Target, purine nucleoside phosphorylase from Oceanospirillaceae: MDKILVSACLLGAQVRYDGGHCLIEHPTIARWKSEGRLISVCPEVLGGLPTPRPPAEIQSRFPILVSTGDGRDFTPQYLAGAELTADIAREHNCVCALMKARSPSCGNRTTYDGNFSGTEVNAPGVSAHELIRGGIPVFNENEIEELIEFMSSRLADTASPPSAQSDNYRHGSTCG

Starting minibinder: QNSYFAQYLLRNPSYYRFLIRQIRKLRRKLRRGRNSKQVRRRYRYYLRQLRRYLAYLRRRRRQ

The predicted pose of the binder on its target:
């Protein structure tokens, strides 16, 4: 059974920086939850940040630096959260992730630019970056249909072998 | 390579105190005996980071 890593706030956990959540109400997500496929994480809490906490934005990517508007450095917590999130994804053999858009940890397409102004840049959050580098595709709550398509294509690939007769042609690969 | 980790260490001399605080906090949670796999993972992670930090300091002093 294919597993999906999910930002805890999208499943209703009150772990956002302001103490809120972003519960997704979608019948396919509810079904996957009832099937035990969803692995819930909050990378910021996992990395040691409290709830609530001051909001942070990524100030620099090389070197990596994540801080609050008043200059508190949260980089070590974000790095810990990212490594532990990736470890959990690998431990559970997660095939993909569903993570909160624009989050400095979880954002898969964009994050804020570090000026606390609402401006976005086309770059991922710290945890999403680690998942993508590890070969785990990351979707956000605005990409549920793409996530469903990804999961459906994996089911077709795993349930229907390429061909029983073509198995002989596949054995020409390197042997250990 | 560990470029993110190494670069962060060079810029943040208080990282050692942070690691010690996290290790103590998580050890207390483990002593209460009802803890999740995530608490154990975080504890082992910070112990590993402490070892990395001390190894980095030894290498720097050899130069």
């Amino acid at each position: 059974m294919d597993k999906i890593l999910v930002s805890a706030c999208l499943l209703g956990a009150q772990v956002r920086y302001d103490g809120g959540h972003c519960l997704i109400e979608h019948p396919t997500i509810a079904r996957w939850k009832s099937e035990g496929r969803l692995i819930s994480v909050c990378p910021e809490v996992l990395g040691g940040l409290p709830t609530p906490r001051p909001p942070a934005e990524i100030q620099s990517r090389f070197p990596i630096l994540v801080s609050t508007g008043d200059g508190r450095d949260f980089t070590p917590q974000y790095l810990a959260g990212a490594e532990l999130t990736a470890d959990i994804a690998r431990e559970h053999n997660c095939v993909c992730a569903l993570m909160k858009a624009r989050s400095p940890s979880c954002g898969n397409r964009t994050t804020y630019d570090g000026n606390f102004s609402g401006t976005e840049v086309n770059a991922p959050g710290v945890s999403a970056h680690e998942l993508i580098r590890g070969g785990i595709p990351v979707f956000n709550e605005n990409e549920i249909e793409e996530l469903i398509e990804f999961m459906s294509s994996r089911l077709a690939d795993t349930a229907s072998p390429p061909s029983a007769q073509s198995d002989n042609y596949r054995h020409g690969s390197t042997c250990g | 390579q560990n470029s993110y980790f190494a670069q962060y260490l060079l810029r943040n001399p208080s990282y050692y105190r942070f690691l010690i605080r996290q290790i103590r906090k998580l050890r207390r949670k483990l002593r209460r005996g009802r803890n999740s796999k995530q608490v154990r993972r975080r504890y082992r992670y910070y112990l590993r980071q402490l070892r990395r930090y001390l190894a980095y300091l030894r290498r720097r002093r050899r130069q």

All structures and changes in binding described here were computed, not measured.

## Candidate 1

R48N underperformed the starting design in silico. Binder Arg48, on helix 3, had formed a salt bridge with target Glu83. Shorter, neutral asparagine cannot replace that charge pair, which probably explained the loss, though the variant could not be placed reliably.

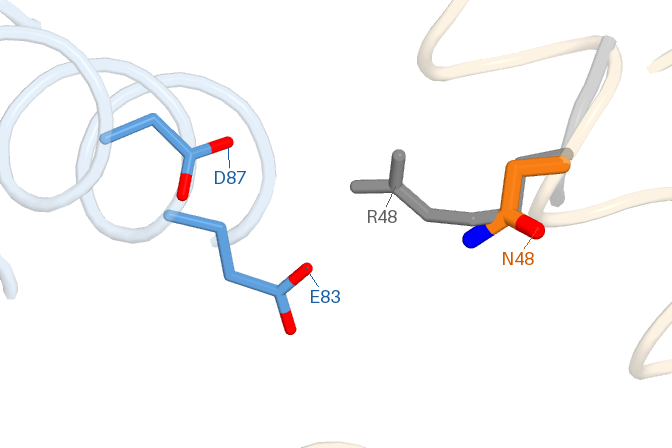
R48N near target Glu83 and Asp87, with the old side chain gray, the new one orange and target residues blue. The close-ups each come from a single predicted structure, whose polar contacts are dashed; the text follows the consensus of the predictions, so the two can differ.

## Candidate 2

S3R/Q38M/R41Y/Y45F scored level with the baseline and was not kept. Binder Met38 packed against target Leu46 and Ile88, and Phe45 retained the tyrosine's contacts. Tyr41 traded a salt bridge with target Glu91 for a hydrogen bond to the Asp87 backbone, while Arg3 sat beside the like-charged target Arg133. Gains and losses may have cancelled.

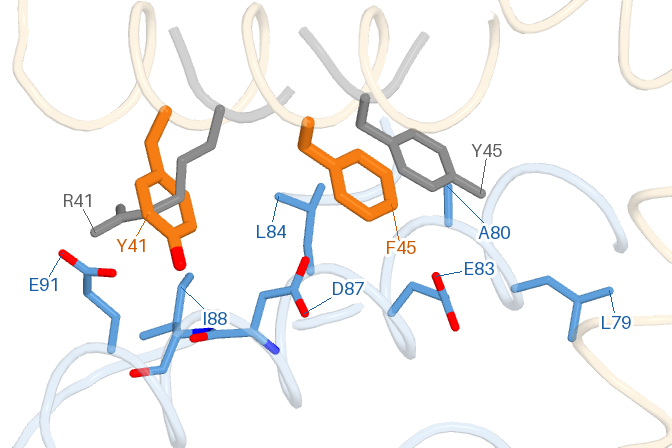
Y45F and R41Y among target Ala80, Glu83, Leu84, Asp87, Ile88 and Glu91.

## Candidate 3

Q49Y was predicted to impair binding. Binder Gln49, on helix 3, had only grazed target Glu83, and the variant had no dependable pose. So marginal a contact did not explain the drop.

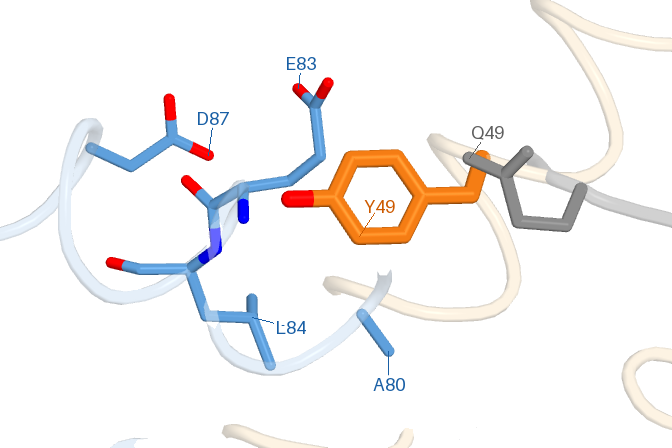
Q49Y near target Ala80, Glu83, Leu84 and Asp87.

## Candidate 4

F18K/R42W/Y45W/R48Y was far inferior by the score. Binder Phe18 had rested on target Pro76 and Gln77, Arg42 had hydrogen-bonded to the Leu46 backbone, Tyr45 had covered Ala80, Glu83 and Leu84, and Arg48 had paired with Glu83. With all of these altered and no trustworthy pose, no single substitution could be blamed.

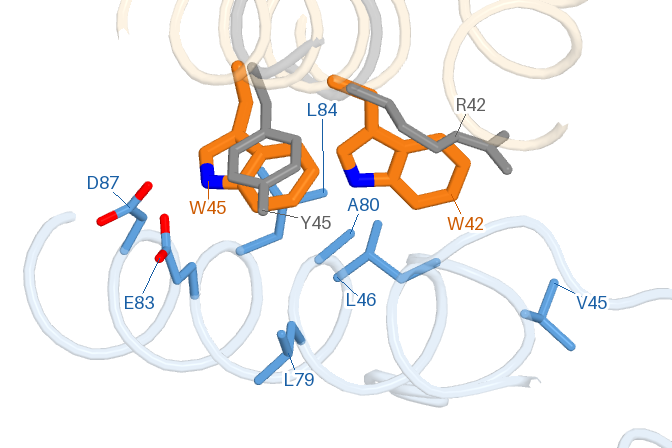
Y45W and R42W overlaid on the earlier pose, near target Leu46, Ala80, Glu83 and Leu84.

## Candidate 5

R52L was predicted to bind more weakly. Leucine removed another helix 3 salt bridge to target Glu83, and the placement became uncertain. As at binder position 48, this acidic patch seemed to favor a long, positive side chain.

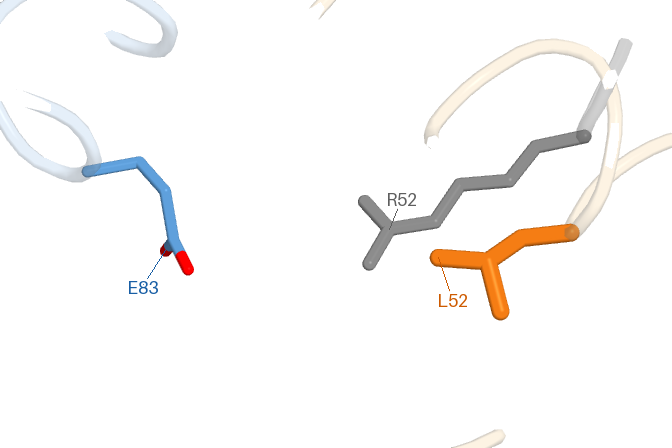
R52L beside target Glu83.

## Candidate 6

F5A outperformed the starting design by a wide margin in silico and became the baseline. Binder Phe5, on helix 1, had made no consistent target contact, whereas Ala5 packed against target Leu79 and Glu83. Binder Ser3 also gained a hydrogen bond to Glu83. Removing the ring plausibly let the helix settle closer.

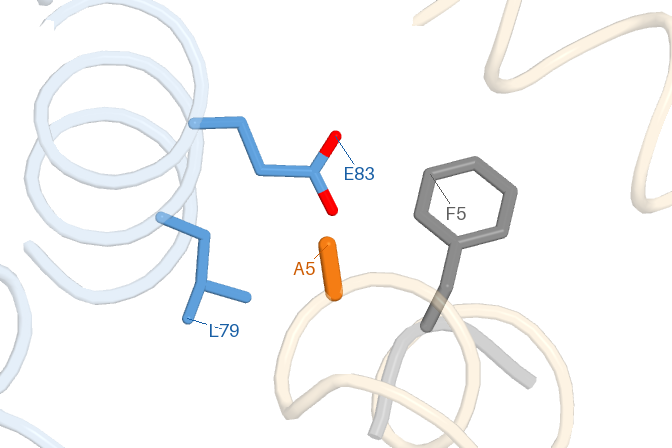
F5A with target Leu79 and Glu83.

## Candidate 7

Y4S was predicted to impair binding severely. Binder Tyr4, on helix 1, had packed against target Ile64, Leu79 and His129. Serine is probably too small to span that surface, and no convincing pose emerged.

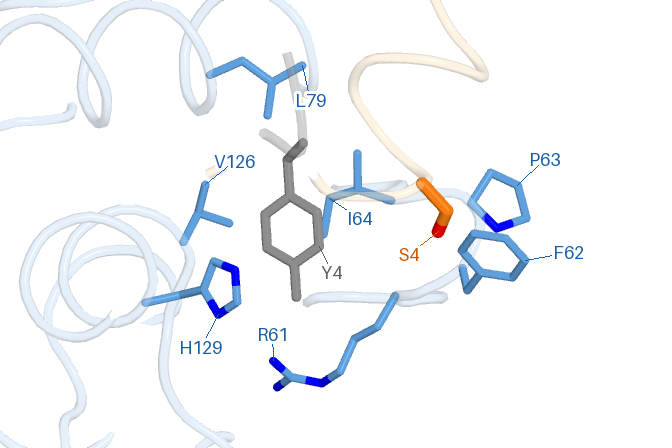
Y4S overlaid on the earlier pose, near target Ile64, Leu79 and His129.

## Candidate 8

Q38E left predicted binding essentially unchanged, so the baseline stayed. Binder Gln38, on helix 3, had leaned on target Leu46, which glutamate only brushed, while binder Tyr4 picked up target Val126. Position 38 appeared to contribute little.

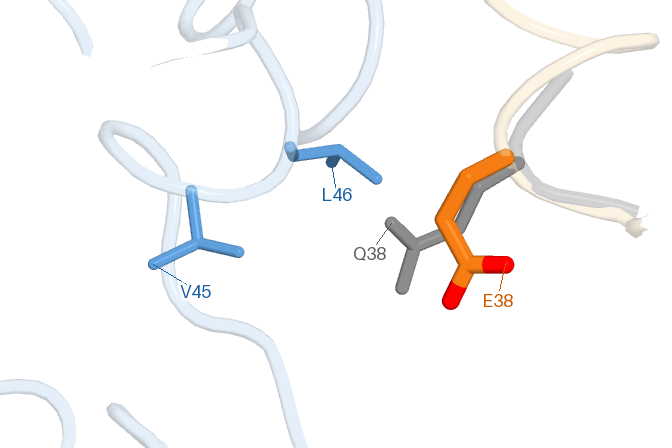
Q38E near target Val45 and Leu46.

## Candidate 9

Y8I underperformed badly in silico. Binder Tyr8, on helix 1, had lain across target Ile64, Thr75, Pro76 and Leu79. The isoleucine variant could not be positioned confidently, suggesting that hydrophobicity alone was insufficient there.

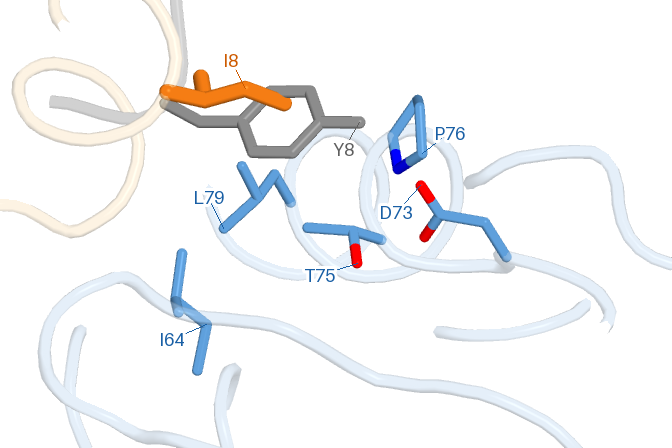
Y8I near target Ile64, Thr75, Pro76 and Leu79.

## Candidate 10

Y8K was predicted to bind far more weakly. It replaced the ring's packing with a charged side chain beside the largely nonpolar target Ile64, Pro76 and Leu79. That mismatch was a plausible cause, though no reliable pose confirmed it.

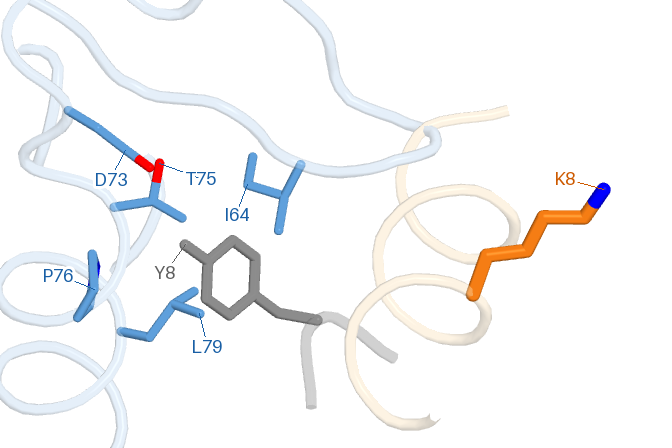
Y8K overlaid on the earlier pose, near target Ile64, Thr75, Pro76 and Leu79.

## Candidate 11

Y8I/R41F/Y45K/R48Y was much inferior by the score. Besides repeating Y8I, already costly alone, it removed binder Arg41's salt bridge to target Glu91, Arg48's to Glu83 and Asp87, and Tyr45's ring over Ala80 and Leu84. The binding mode was unresolved and the individual effects inseparable.

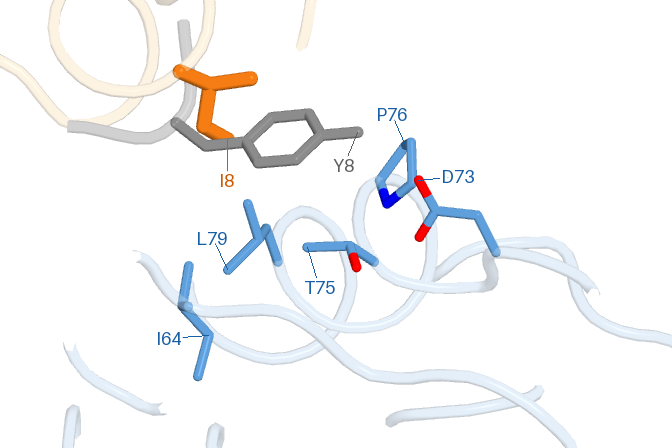
Y8I from this candidate, overlaid on the earlier pose near target Ile64, Thr75, Pro76 and Leu79.

## Candidate 12

Y8Q was predicted to improve binding and joined F5A in the baseline. Of the tyrosine's contacts, binder Gln8 kept only target Leu79, but its neighbors rearranged. Binder Ser3 switched its hydrogen bond from target Glu83 to Glu130, Asn2's backbone bonded to Arg133, and Tyr4 bonded to the Arg61 backbone. Binder Ala5 lost target Glu83, and Tyr15 lost Pro76.

Slim, neutral glutamine may have allowed helix 1 to reseat in a way that branched isoleucine and charged lysine did not.

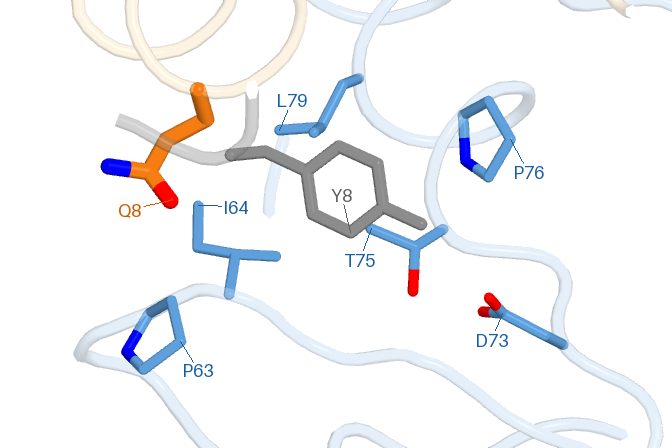
Y8Q near target Pro63, Ile64, Pro76 and Leu79.

## Candidate 13

Y4S/F18Y/L47K/Q49D underperformed heavily in silico, with no credible pose. It removed the binder's Tyr4 ring and added a hydroxyl to Phe18, which had packed on target Pro76, Gln77 and Ala80. Binder Leu47 and Gln49 had made little or no contact. Y4S might have sufficed to cause the loss.

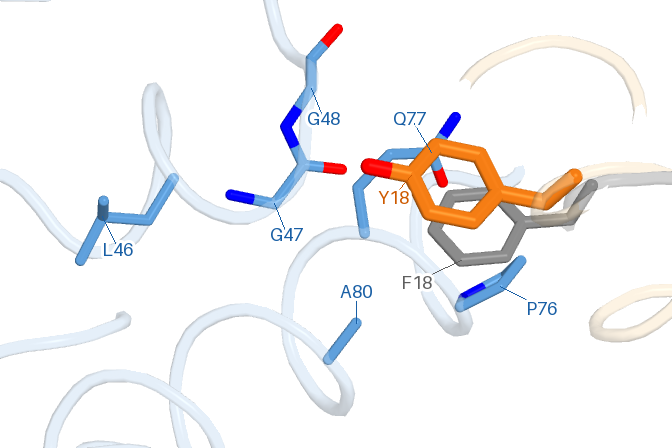
F18Y overlaid on the earlier pose, near target Pro76, Gln77 and Ala80.

## Candidate 14

Y4S alone, now alongside Gln8, was predicted to bind much more weakly. Binder Tyr4 had packed against target Ile64, His129 and Arg133 and hydrogen-bonded to Arg61 and Glu130. Ser4 held no lasting contact and the binder adopted another pose, supporting a role for tyrosine as an anchor.

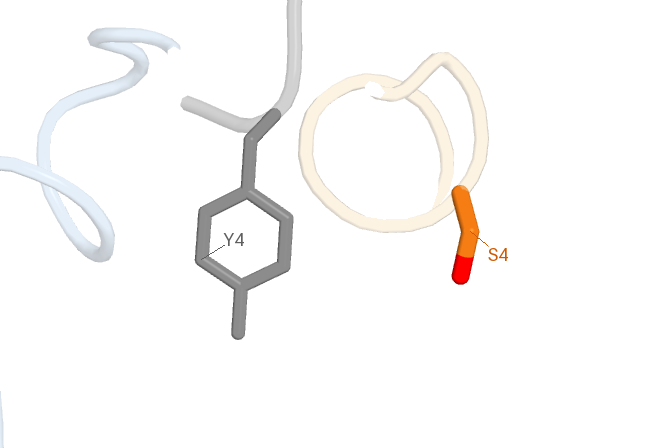
Y4S with the old binder laid onto the new pose, and no target residue close enough to draw.

## Candidate 15

R41S was inferior by the score. Binder Arg41, on helix 3, had packed against target Leu84 and Ile88 while pairing its charge with Glu91. Serine did neither, and the pose changed. Reach may have mattered as well as charge, since tyrosine was tolerated here among other substitutions.

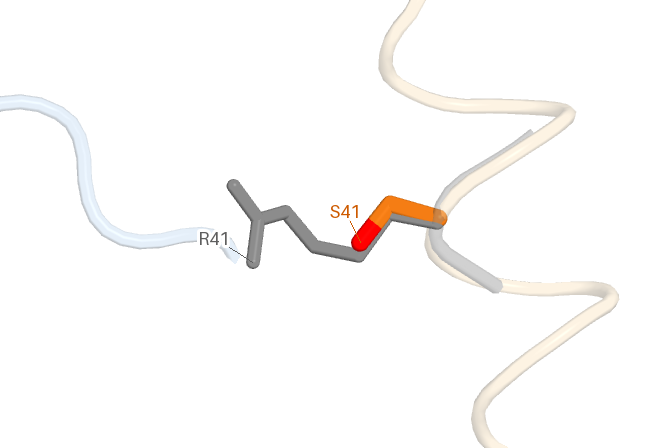
R41S with the old binder laid onto the new pose, and no target residue within drawing range.

## Candidate 16

S3Q/A5M/R41S/Y45L was predicted to impair binding greatly. Binder Ser3 had hydrogen-bonded to target Glu130, Ala5 had nestled against Leu79 and Glu130, and Tyr45 had contacted Glu83 and Leu84. Methionine might have crowded the alanine's site, but R41S was already unfavorable, and the uncertain pose left the cause open.

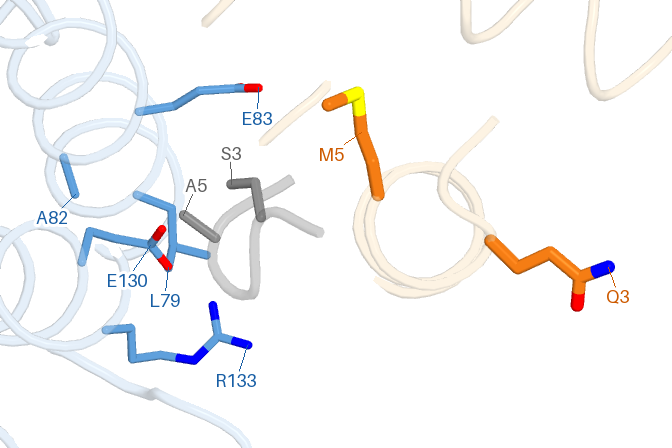
A5M and S3Q overlaid on the earlier pose, near target Leu79, Glu83, Glu130 and Arg133.

## Candidate 17

Q8W underperformed sharply in silico and yielded no settled pose. Binder Gln8 had packed against target Leu79. Tyrosine had once been accommodated here, but the larger indole was probably too bulky.

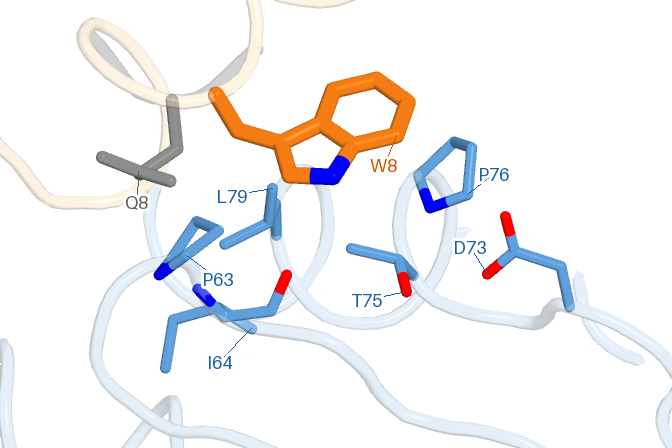
Q8W near target Pro63, Ile64, Pro76 and Leu79.

## Candidate 18

R11L/K37T/Y45F/Y46F was predicted to bind more tightly and became the baseline. Binder positions 11 and 37 made no stable target contact before or after. On helix 3, Phe45 gave up a hydrogen bond to target Glu83 but added Ala80 to its packing on Glu83 and Leu84. Phe46 lost a hydrogen bond to the target Leu46 backbone and stayed on Ala80. Plain rings may suit this nonpolar patch, though no substitution was isolated.

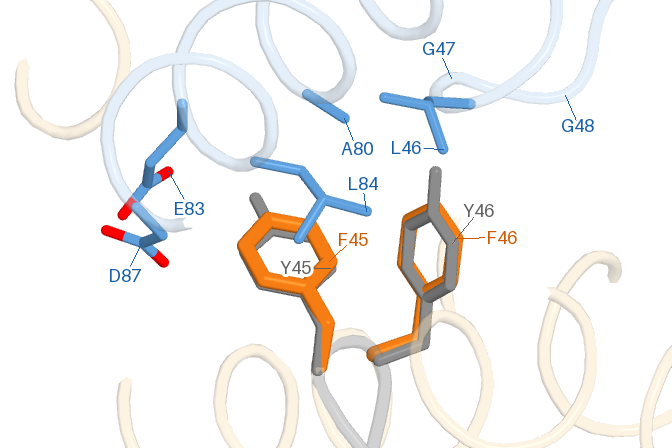
Y45F and Y46F near target Leu46, Ala80, Glu83 and Leu84.

## What the target wants

The best design was candidate 18, carrying F5A/Y8Q/R11L/K37T/Y45F/Y46F. It was far superior to the start by the score, with a confidently modelled interface.

Final sequence: QNSYAAQQLLLNPSYYRFLIRQIRKLRRKLRRGRNSTQVRRRYRFFLRQLRRYLAYLRRRRRQ

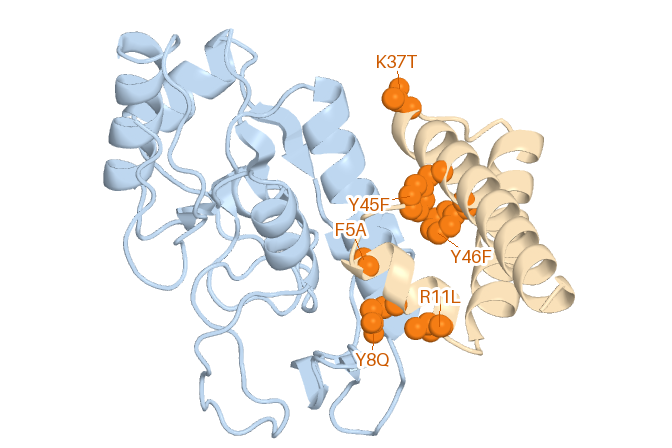
The final complex, with the target pale blue, the binder pale orange and side chains differing from the start as orange spheres.

On binder helix 1, the predictions favored tyrosine at 4 against target Ile64, His129 and Arg133, and a small residue at 5 against Leu79 and Glu130. They preferred glutamine at 8, which in the final model hydrogen-bonded to the target Ile64 backbone. Binder Leu9, Phe18, Phe45 and Phe46 supplied nonpolar cover around target Pro76, Leu79, Ala80 and Leu84, though none was varied alone.

On helix 3, they favored long, positive side chains, with binder Arg41, Arg48 and Arg52 finally pairing with target Glu91, Asp87 and Glu83, respectively. Binder Arg42 held the target Leu46 backbone, while position 38 seemed permissive.

The predictions argued against serine at binder positions 4 or 41, phenylalanine at 5, isoleucine, lysine or tryptophan at 8, tyrosine at 49, and removing the charge at 48 or 52.